# A minibinder at the helix and sheet of the ribonuclease P protein

The site on the protein component of ribonuclease P from Escherichia coli O6:H1 posed a problem of mixed chemistry. A short helix, neighboring strands and loops presented aromatic and aliphatic side chains among hydroxyls, amides, exposed backbone and positive charges. A partner had to cover the nonpolar surface while leaving the polar groups with either water or a hydrogen-bonding partner. All structures and binding effects described here were computed, not measured.

Target sequence: MVKLAFPRELRLLTPSQFTFVFQQPQRAGTPQITILGRLNSLGHPRIGLTVAKKNVRRAHERNRIKRLTRESFRLRQHELPAMDFVVVAKKGVADLDNRALSEALEKLWRRHCRLARGP

Starting binder sequence: QLERISKEEFLAFTEETLATARRILEKKGLPSKGFLRFARKKLNSALEKALKNGEEDKLNSIFVETFTEVAMMVFDMQ

This is the structural model for those sequences.
């Protein structure tokens, strides 16, 4: 049975870990959400989330977006490339219901897998 | 669940991050001076606001969210 836990080792925790991704990002996105990725040397993916109040004003909506995003990553962690990912929630993301948000995230994860493999 | 950072660490991350951004933009032949001045002002203002509001325990997330906002402006312009 493959482990689907979400320990600290799968998370970006420091400002430098986040800014590292922005230095040379692989990008995939929709108008409402962008996922940036950069290869690491850890042998497994990590994720950091940014859900700013200016883009998602209600706390329960920020928590919903964070929860669904973490869940989509957690369930795919063994299929994703060994990259550090930063998920950026943009204006309009809260208007997506759970199904629409989950489907958008799945497409973006698959796009990152395709991009990491190359042409 | 981000690690806590101090006011001093926030300021150090600001200068380190801007120095790195300057090198990247200059290597790509992109204008940097105005953007870096704007980014520094945004980060410093976010720190001042956080300290005034008693949000010192959130400085890591405030840094990351503020820098992300500024960095995404560069990506959206390209």
């Amino acid at each position: 049975m493959v482990k689907l836990a979400f320990p600290r080792e799968l998370r970006l925790l420091t400002p430098s870990q986040f800014t590292f991704v922005f230095q040379q990002p692989q990008r995939a996105g929709t108008p409402q959400i962008t996922i940036l990725g950069r290869l690491n040397s850890l042998g497994h993916p990590r994720i950091g989330l940014t859900v700013a109040k200016k883009n998602v004003r209600r706390a329960h909506e920020r928590n919903r977006i964070k929860r669904l995003t973490r869940e989509s990553f957690r369930l795919r962690q063994h299929e994703l490339p060994a990259m550090d990912f930063v998920v950026v929630a943009k204006k309009g993301v809260a208007d997506l219901d759970n199904r629409a948000l989950s489907e958008a995230l799945e497409k973006l994860w698959r796009r990152h897998c395709r991009l990491a493999r190359g042409p | 669940q981000l690690e806590r950072i101090s006011k001093e660490e926030f300021l150090a991350f600001t200068e380190e991050t801007l120095a790195t951004a300057r090198r990247i933009l200059e290597k790509k032949g992109l204008p940097s001076k105005g953007f870096l001045r704007f980014a520094r002002k945004k980060l410093n203002s976010a720190l001042e606001k956080a300290l005034k509001n008693g949000e010192e325990d959130k400085l890591n997330s405030i840094f990351v969210e503020t820098f992300t906002e500024v960095a995404m402006m560069v990506f959206d312009m390209q």

The binder, 78 residues long, laid helix 3 across target P15, F18 and F22 and the adjoining strands. Its helix 1 ran beside target T19 and Q23, and its N-terminal loop met target R8 and L13. Each variant was made from the running best, initially the starting design, and compared with it.

## The binder's N-terminal loop

E3H replaced a binder glutamate that formed a salt bridge with target R8, rested against target L13 and shared a backbone hydrogen bond with it. The variant was predicted to bind worse. Histidine touched target L13 and T14, but both polar links were gone, and binder L2 lost its packing. Removing the negative charge opposite the arginine probably loosened the loop as a whole.

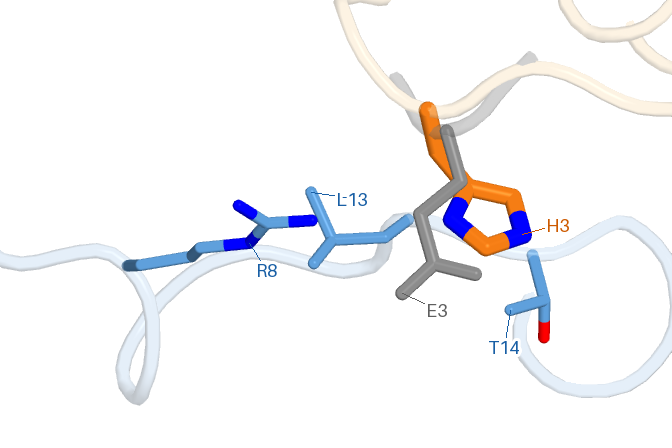
E3H is shown with target R8, L13 and T14, with the old side chain in gray, the new one in orange and target residues in blue. Throughout, dashed lines are the polar contacts of just the one model drawn; the text follows the consensus of the predictions, so the two can differ.

L2E changed the neighboring leucine, which lay against target L13 and F18. It came out behind in the prediction. Glutamate reached only L13, and binder helix 3 lost some packing farther away. A carboxylate was probably a poor match for this nonpolar patch, since it is costly to strip of water.

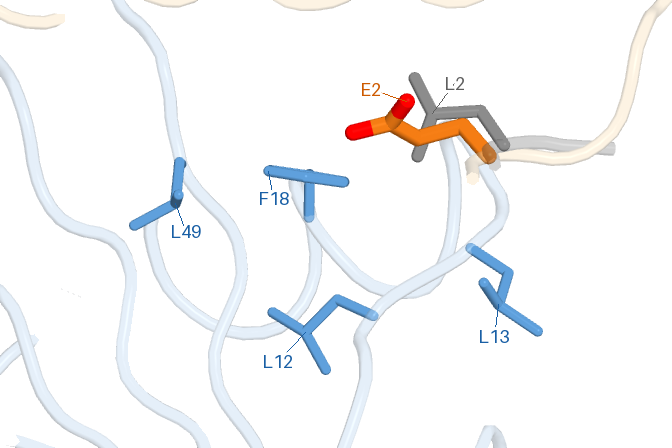
L2E is shown beside target L12, L13, F18 and L49.

## Along the target helix

F13H+V64I altered two binder residues, F13 against target P15 and V64 against target F18. Predicted binding was about the same, so the starting design stayed the running best. Histidine preserved the contact with P15, while isoleucine touched both P15 and F18. The pair alone could not show whether both mutations were neutral or whether they offset each other.

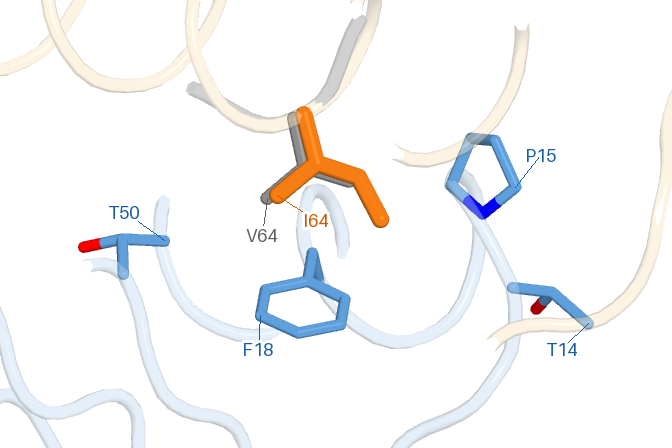
The V64I mutation of F13H+V64I is shown with target T14, P15, F18 and T50.

V64I was then made alone, adding a carbon to the valine beside target F18. This variant was predicted to bind more weakly. Isoleucine again reached target P15 and F18, but binder L2 left F18 and binder E3 lost its backbone hydrogen bond to target L13. The extra bulk may have disturbed the loop, although the contacts did not explain why it was tolerated alongside F13H.

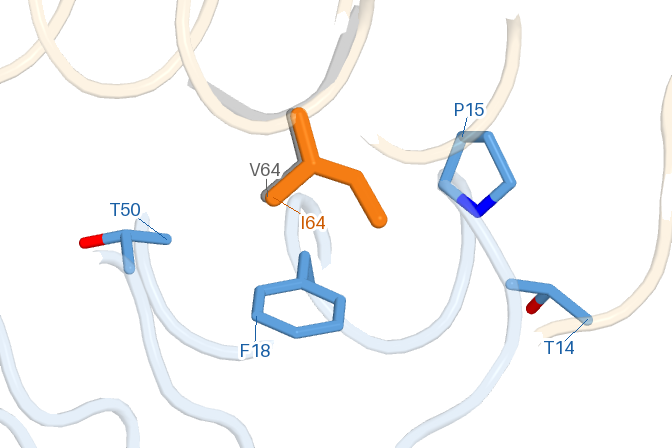
V64I alone is shown with target T14, P15, F18 and T50.

A71N put an amide in place of the binder alanine that touched target F22. The prediction was essentially unchanged. Asparagine still met the ring, while binder T20 and I24 lost contact with target Q23. There seemed to be room for a larger side chain, but this polar one brought no net benefit.

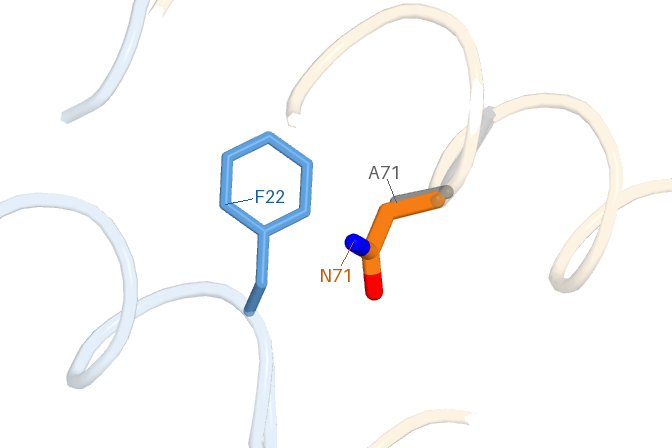
A71N is shown next to target F22.

T20Q lengthened a residue in binder helix 1 that leaned on target Q23. It came out level in the prediction. Glutamine formed a hydrogen bond to Q23, and elsewhere binder K42 came close to the like charge of target K54. Repulsion may have offset a gain, or the new hydrogen bond may simply have replaced one to water.

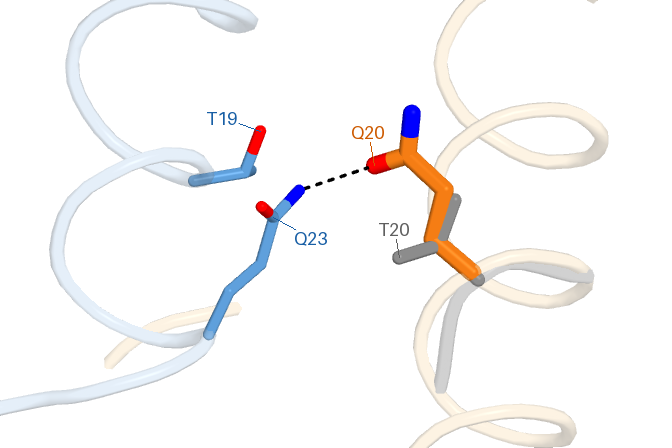
T20Q is shown with target T19 and Q23.

I24L shifted the branch point of another binder side chain resting on target Q23. Predicted binding hardly moved. Leucine only grazed target F22 and Q23, suggesting a position on the rim where exact shape mattered little.

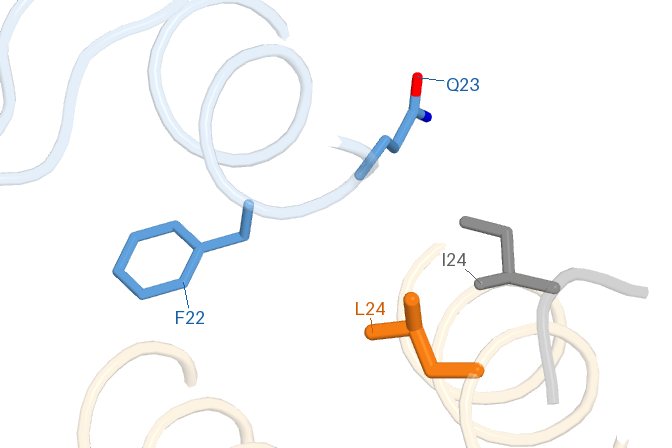
I24L is shown with target F22 and Q23.

N60W replaced a binder asparagine that hydrogen-bonded to the backbone of target L13 and touched target P15. The variant was predicted to bind far worse. Tryptophan spread over target L12, L13, T14, P15 and F18, but the hydrogen bond disappeared. Binder L2 also lost its packing, and binder E3 its backbone bond to L13. The large ring probably intruded where the binder's own loop had settled, trading well-aligned interactions for mere coverage. The starting design remained the running best.

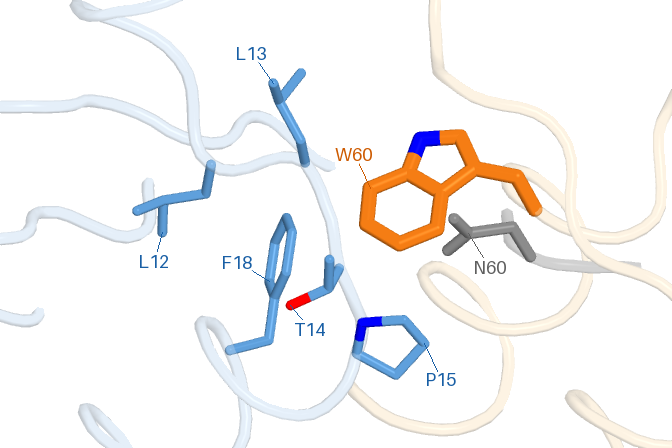
N60W is shown among target L12, L13, T14, P15 and F18.

## Where the target helix meets the sheet

F75L changed a phenylalanine near the end of binder helix 3, which contacted target F22, P25, R27 and L36 and made a backbone hydrogen bond with R27. It came out slightly ahead in the prediction and became the running best. Leucine kept F22, P25 and L36 but gave up R27, and binder F67 gained contact with target F18. The smaller side chain may have let the helix settle more comfortably. A salt bridge also formed between binder D76 and target R27, but it had appeared in most earlier variants, including losing ones, and was an unlikely explanation by itself.

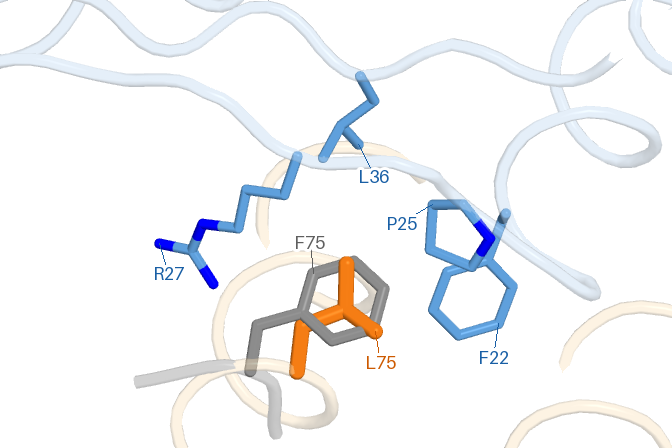
F75L is shown with target F22, P25, R27 and L36.

F13H was next made alone on this background, where binder F13 touched target P15 and S16. It was expected neither to help nor to hurt, and was not kept. Histidine retained only P15, suggesting that either flat ring could cover the proline. Elsewhere, target R8 lost its salt bridge with binder E3 but gained a backbone hydrogen bond with binder Q1.

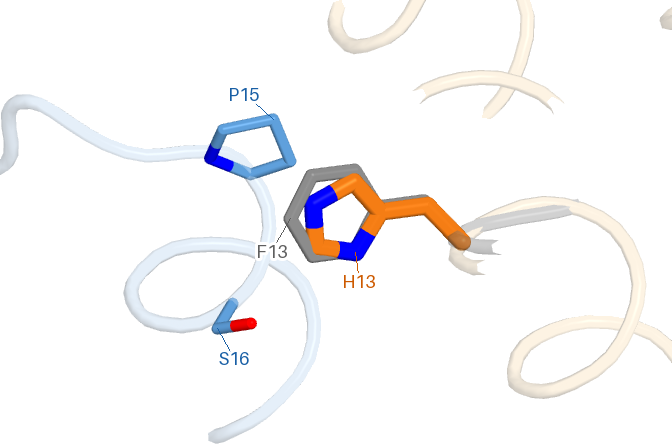
F13H is shown beside target P15 and S16.

A71M returned to the binder alanine facing target F22. The variant was predicted to bind more tightly, and the mutation joined F75L in the running best. Methionine lay against F22, binder M72 now reached the same ring, and binder E16 and T20 touched target T19. Since asparagine had made no difference here, the gain probably reflected a long, flexible, nonpolar side chain fitting the aromatic surface, more than added size alone.

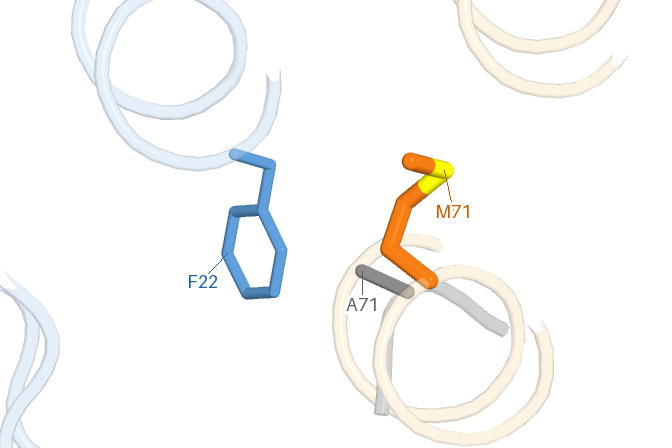
A71M is shown next to target F22.

E16P+F67Q changed two binder residues around target T19. E16 had touched it and hydrogen-bonded to target S16, while F67 had covered target F18, T19 and F22. The pair was predicted to bind slightly better, and both mutations were carried forward. Proline scarcely reached T19, whereas glutamine hydrogen-bonded to it and stayed against F22. Binder T20 shifted from T19 to F22, and binder E65 lost its contacts with target A52 and K53. Giving the threonine a polar partner may have helped, but neither mutation was tested alone, so the credit could not be assigned.

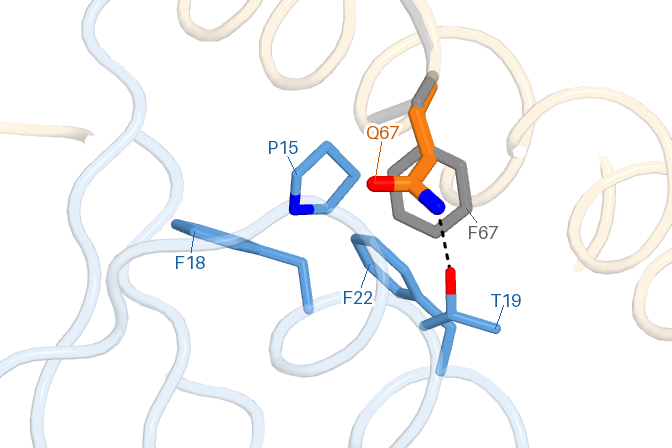
The F67Q mutation of E16P+F67Q is shown with target P15, F18, T19 and F22.

## The target strands and the ends of the interface

T68A trimmed a binder threonine nestled against target F22, T50 and V88. The prediction stayed about level, and threonine was retained. Alanine kept T50 and V88 but lost F22, while binder V64 gained target T50 and binder E65 regained target A52. Those adjustments may have made up for the smaller side chain, and the hydroxyl appeared dispensable.

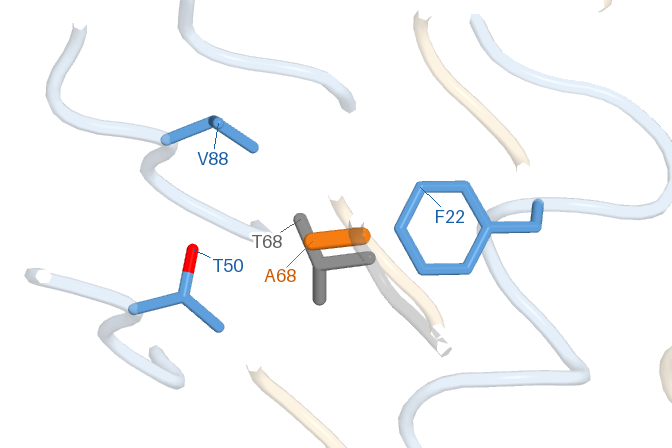
T68A is shown with target F22, T50 and V88.

P16H+D76Y replaced the binder proline that skimmed target T19 and the aspartate that formed a salt bridge with target R27. Predicted binding was little changed, and the pair was not kept. Histidine rested on T19, and tyrosine lay against R27. Aromatic packing on arginine may have substituted for the charge pair, though opposing effects of the two mutations could not be excluded.

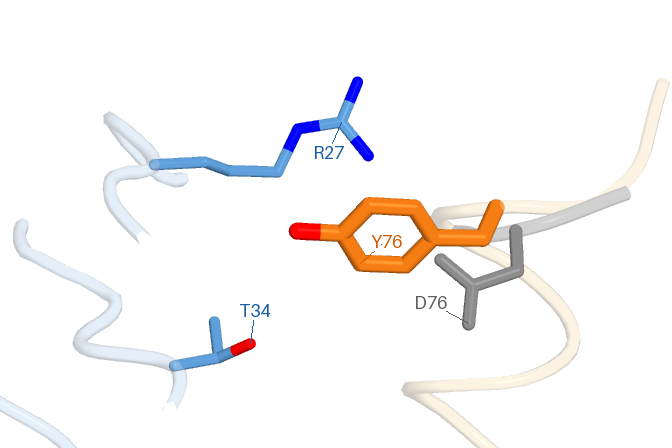
The D76Y mutation of P16H+D76Y is shown with target R27 and T34.

L2F enlarged the binder's loop leucine, which by then touched only target L13. The variant came out even with the running best in the prediction and was not carried forward. Phenylalanine met target R8 and L13, while binder E3 gained packing against R8 but lost its backbone bond and packing with L13. Taken with L2E, this suggested that nonpolar character mattered more than shape at position 2.

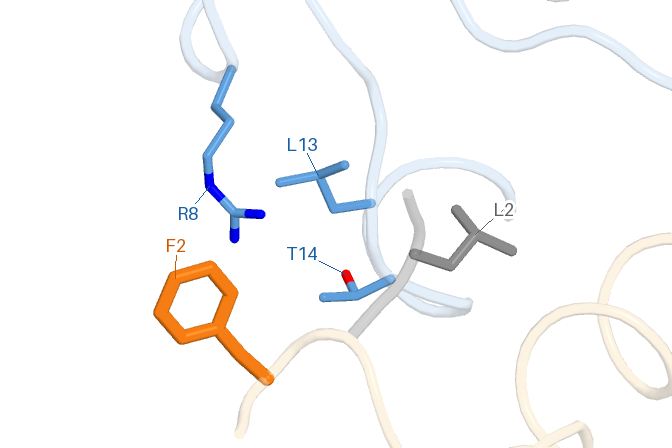
L2F is shown with target R8, L13 and T14, with the old binder laid onto the new pose.

## The interface as a whole

The overall best design carried E16P+F67Q+A71M+F75L. It was predicted to bind far better than the starting design, and its interface was modelled with confidence.

Final binder sequence: QLERISKEEFLAFTEPTLATARRILEKKGLPSKGFLRFARKKLNSALEKALKNGEEDKLNSIFVETQTEVMMMVLDMQ

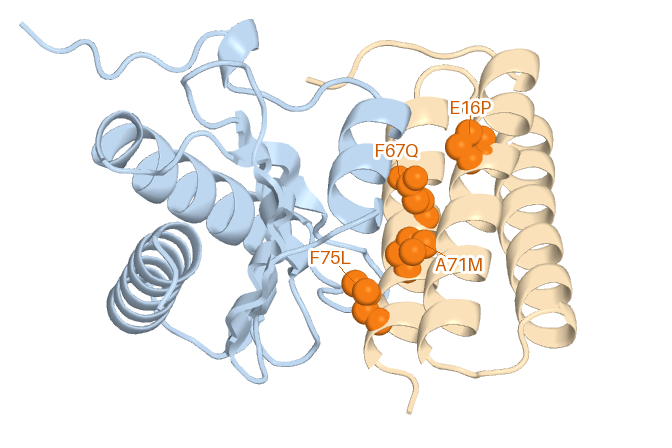
The final complex is shown with the target in pale blue, the binder in pale orange and the side chains that differ from the start as orange spheres.

The predictions favored a largely nonpolar face on binder helix 3: methionine at 71 against target F22, the clearest single gain, and leucine at 75 against target P25 and L36, a slight one. Binder M72 covered target T34 and V88, binder I5 and F63 met target P15, and binder E69 paired with target K54, though none of these was varied. Glutamine at binder 67, facing target T19, was tested and favored only together with proline at 16. Binder positions 13, 20, 24 and 68 tolerated the substitutions tried, as did 76 within a pair.

Around target R8, L13 and F18, the predictions favored a nonpolar residue at binder position 2, glutamate at 3, a compact asparagine at 60 to bond with the target backbone, and valine at 64. They argued against a negative charge at 2, histidine at 3, isoleucine alone at 64 and, above all, a bulky ring at 60, where wider contact came at the cost of hydrogen bonds and the fit of the binder's loop.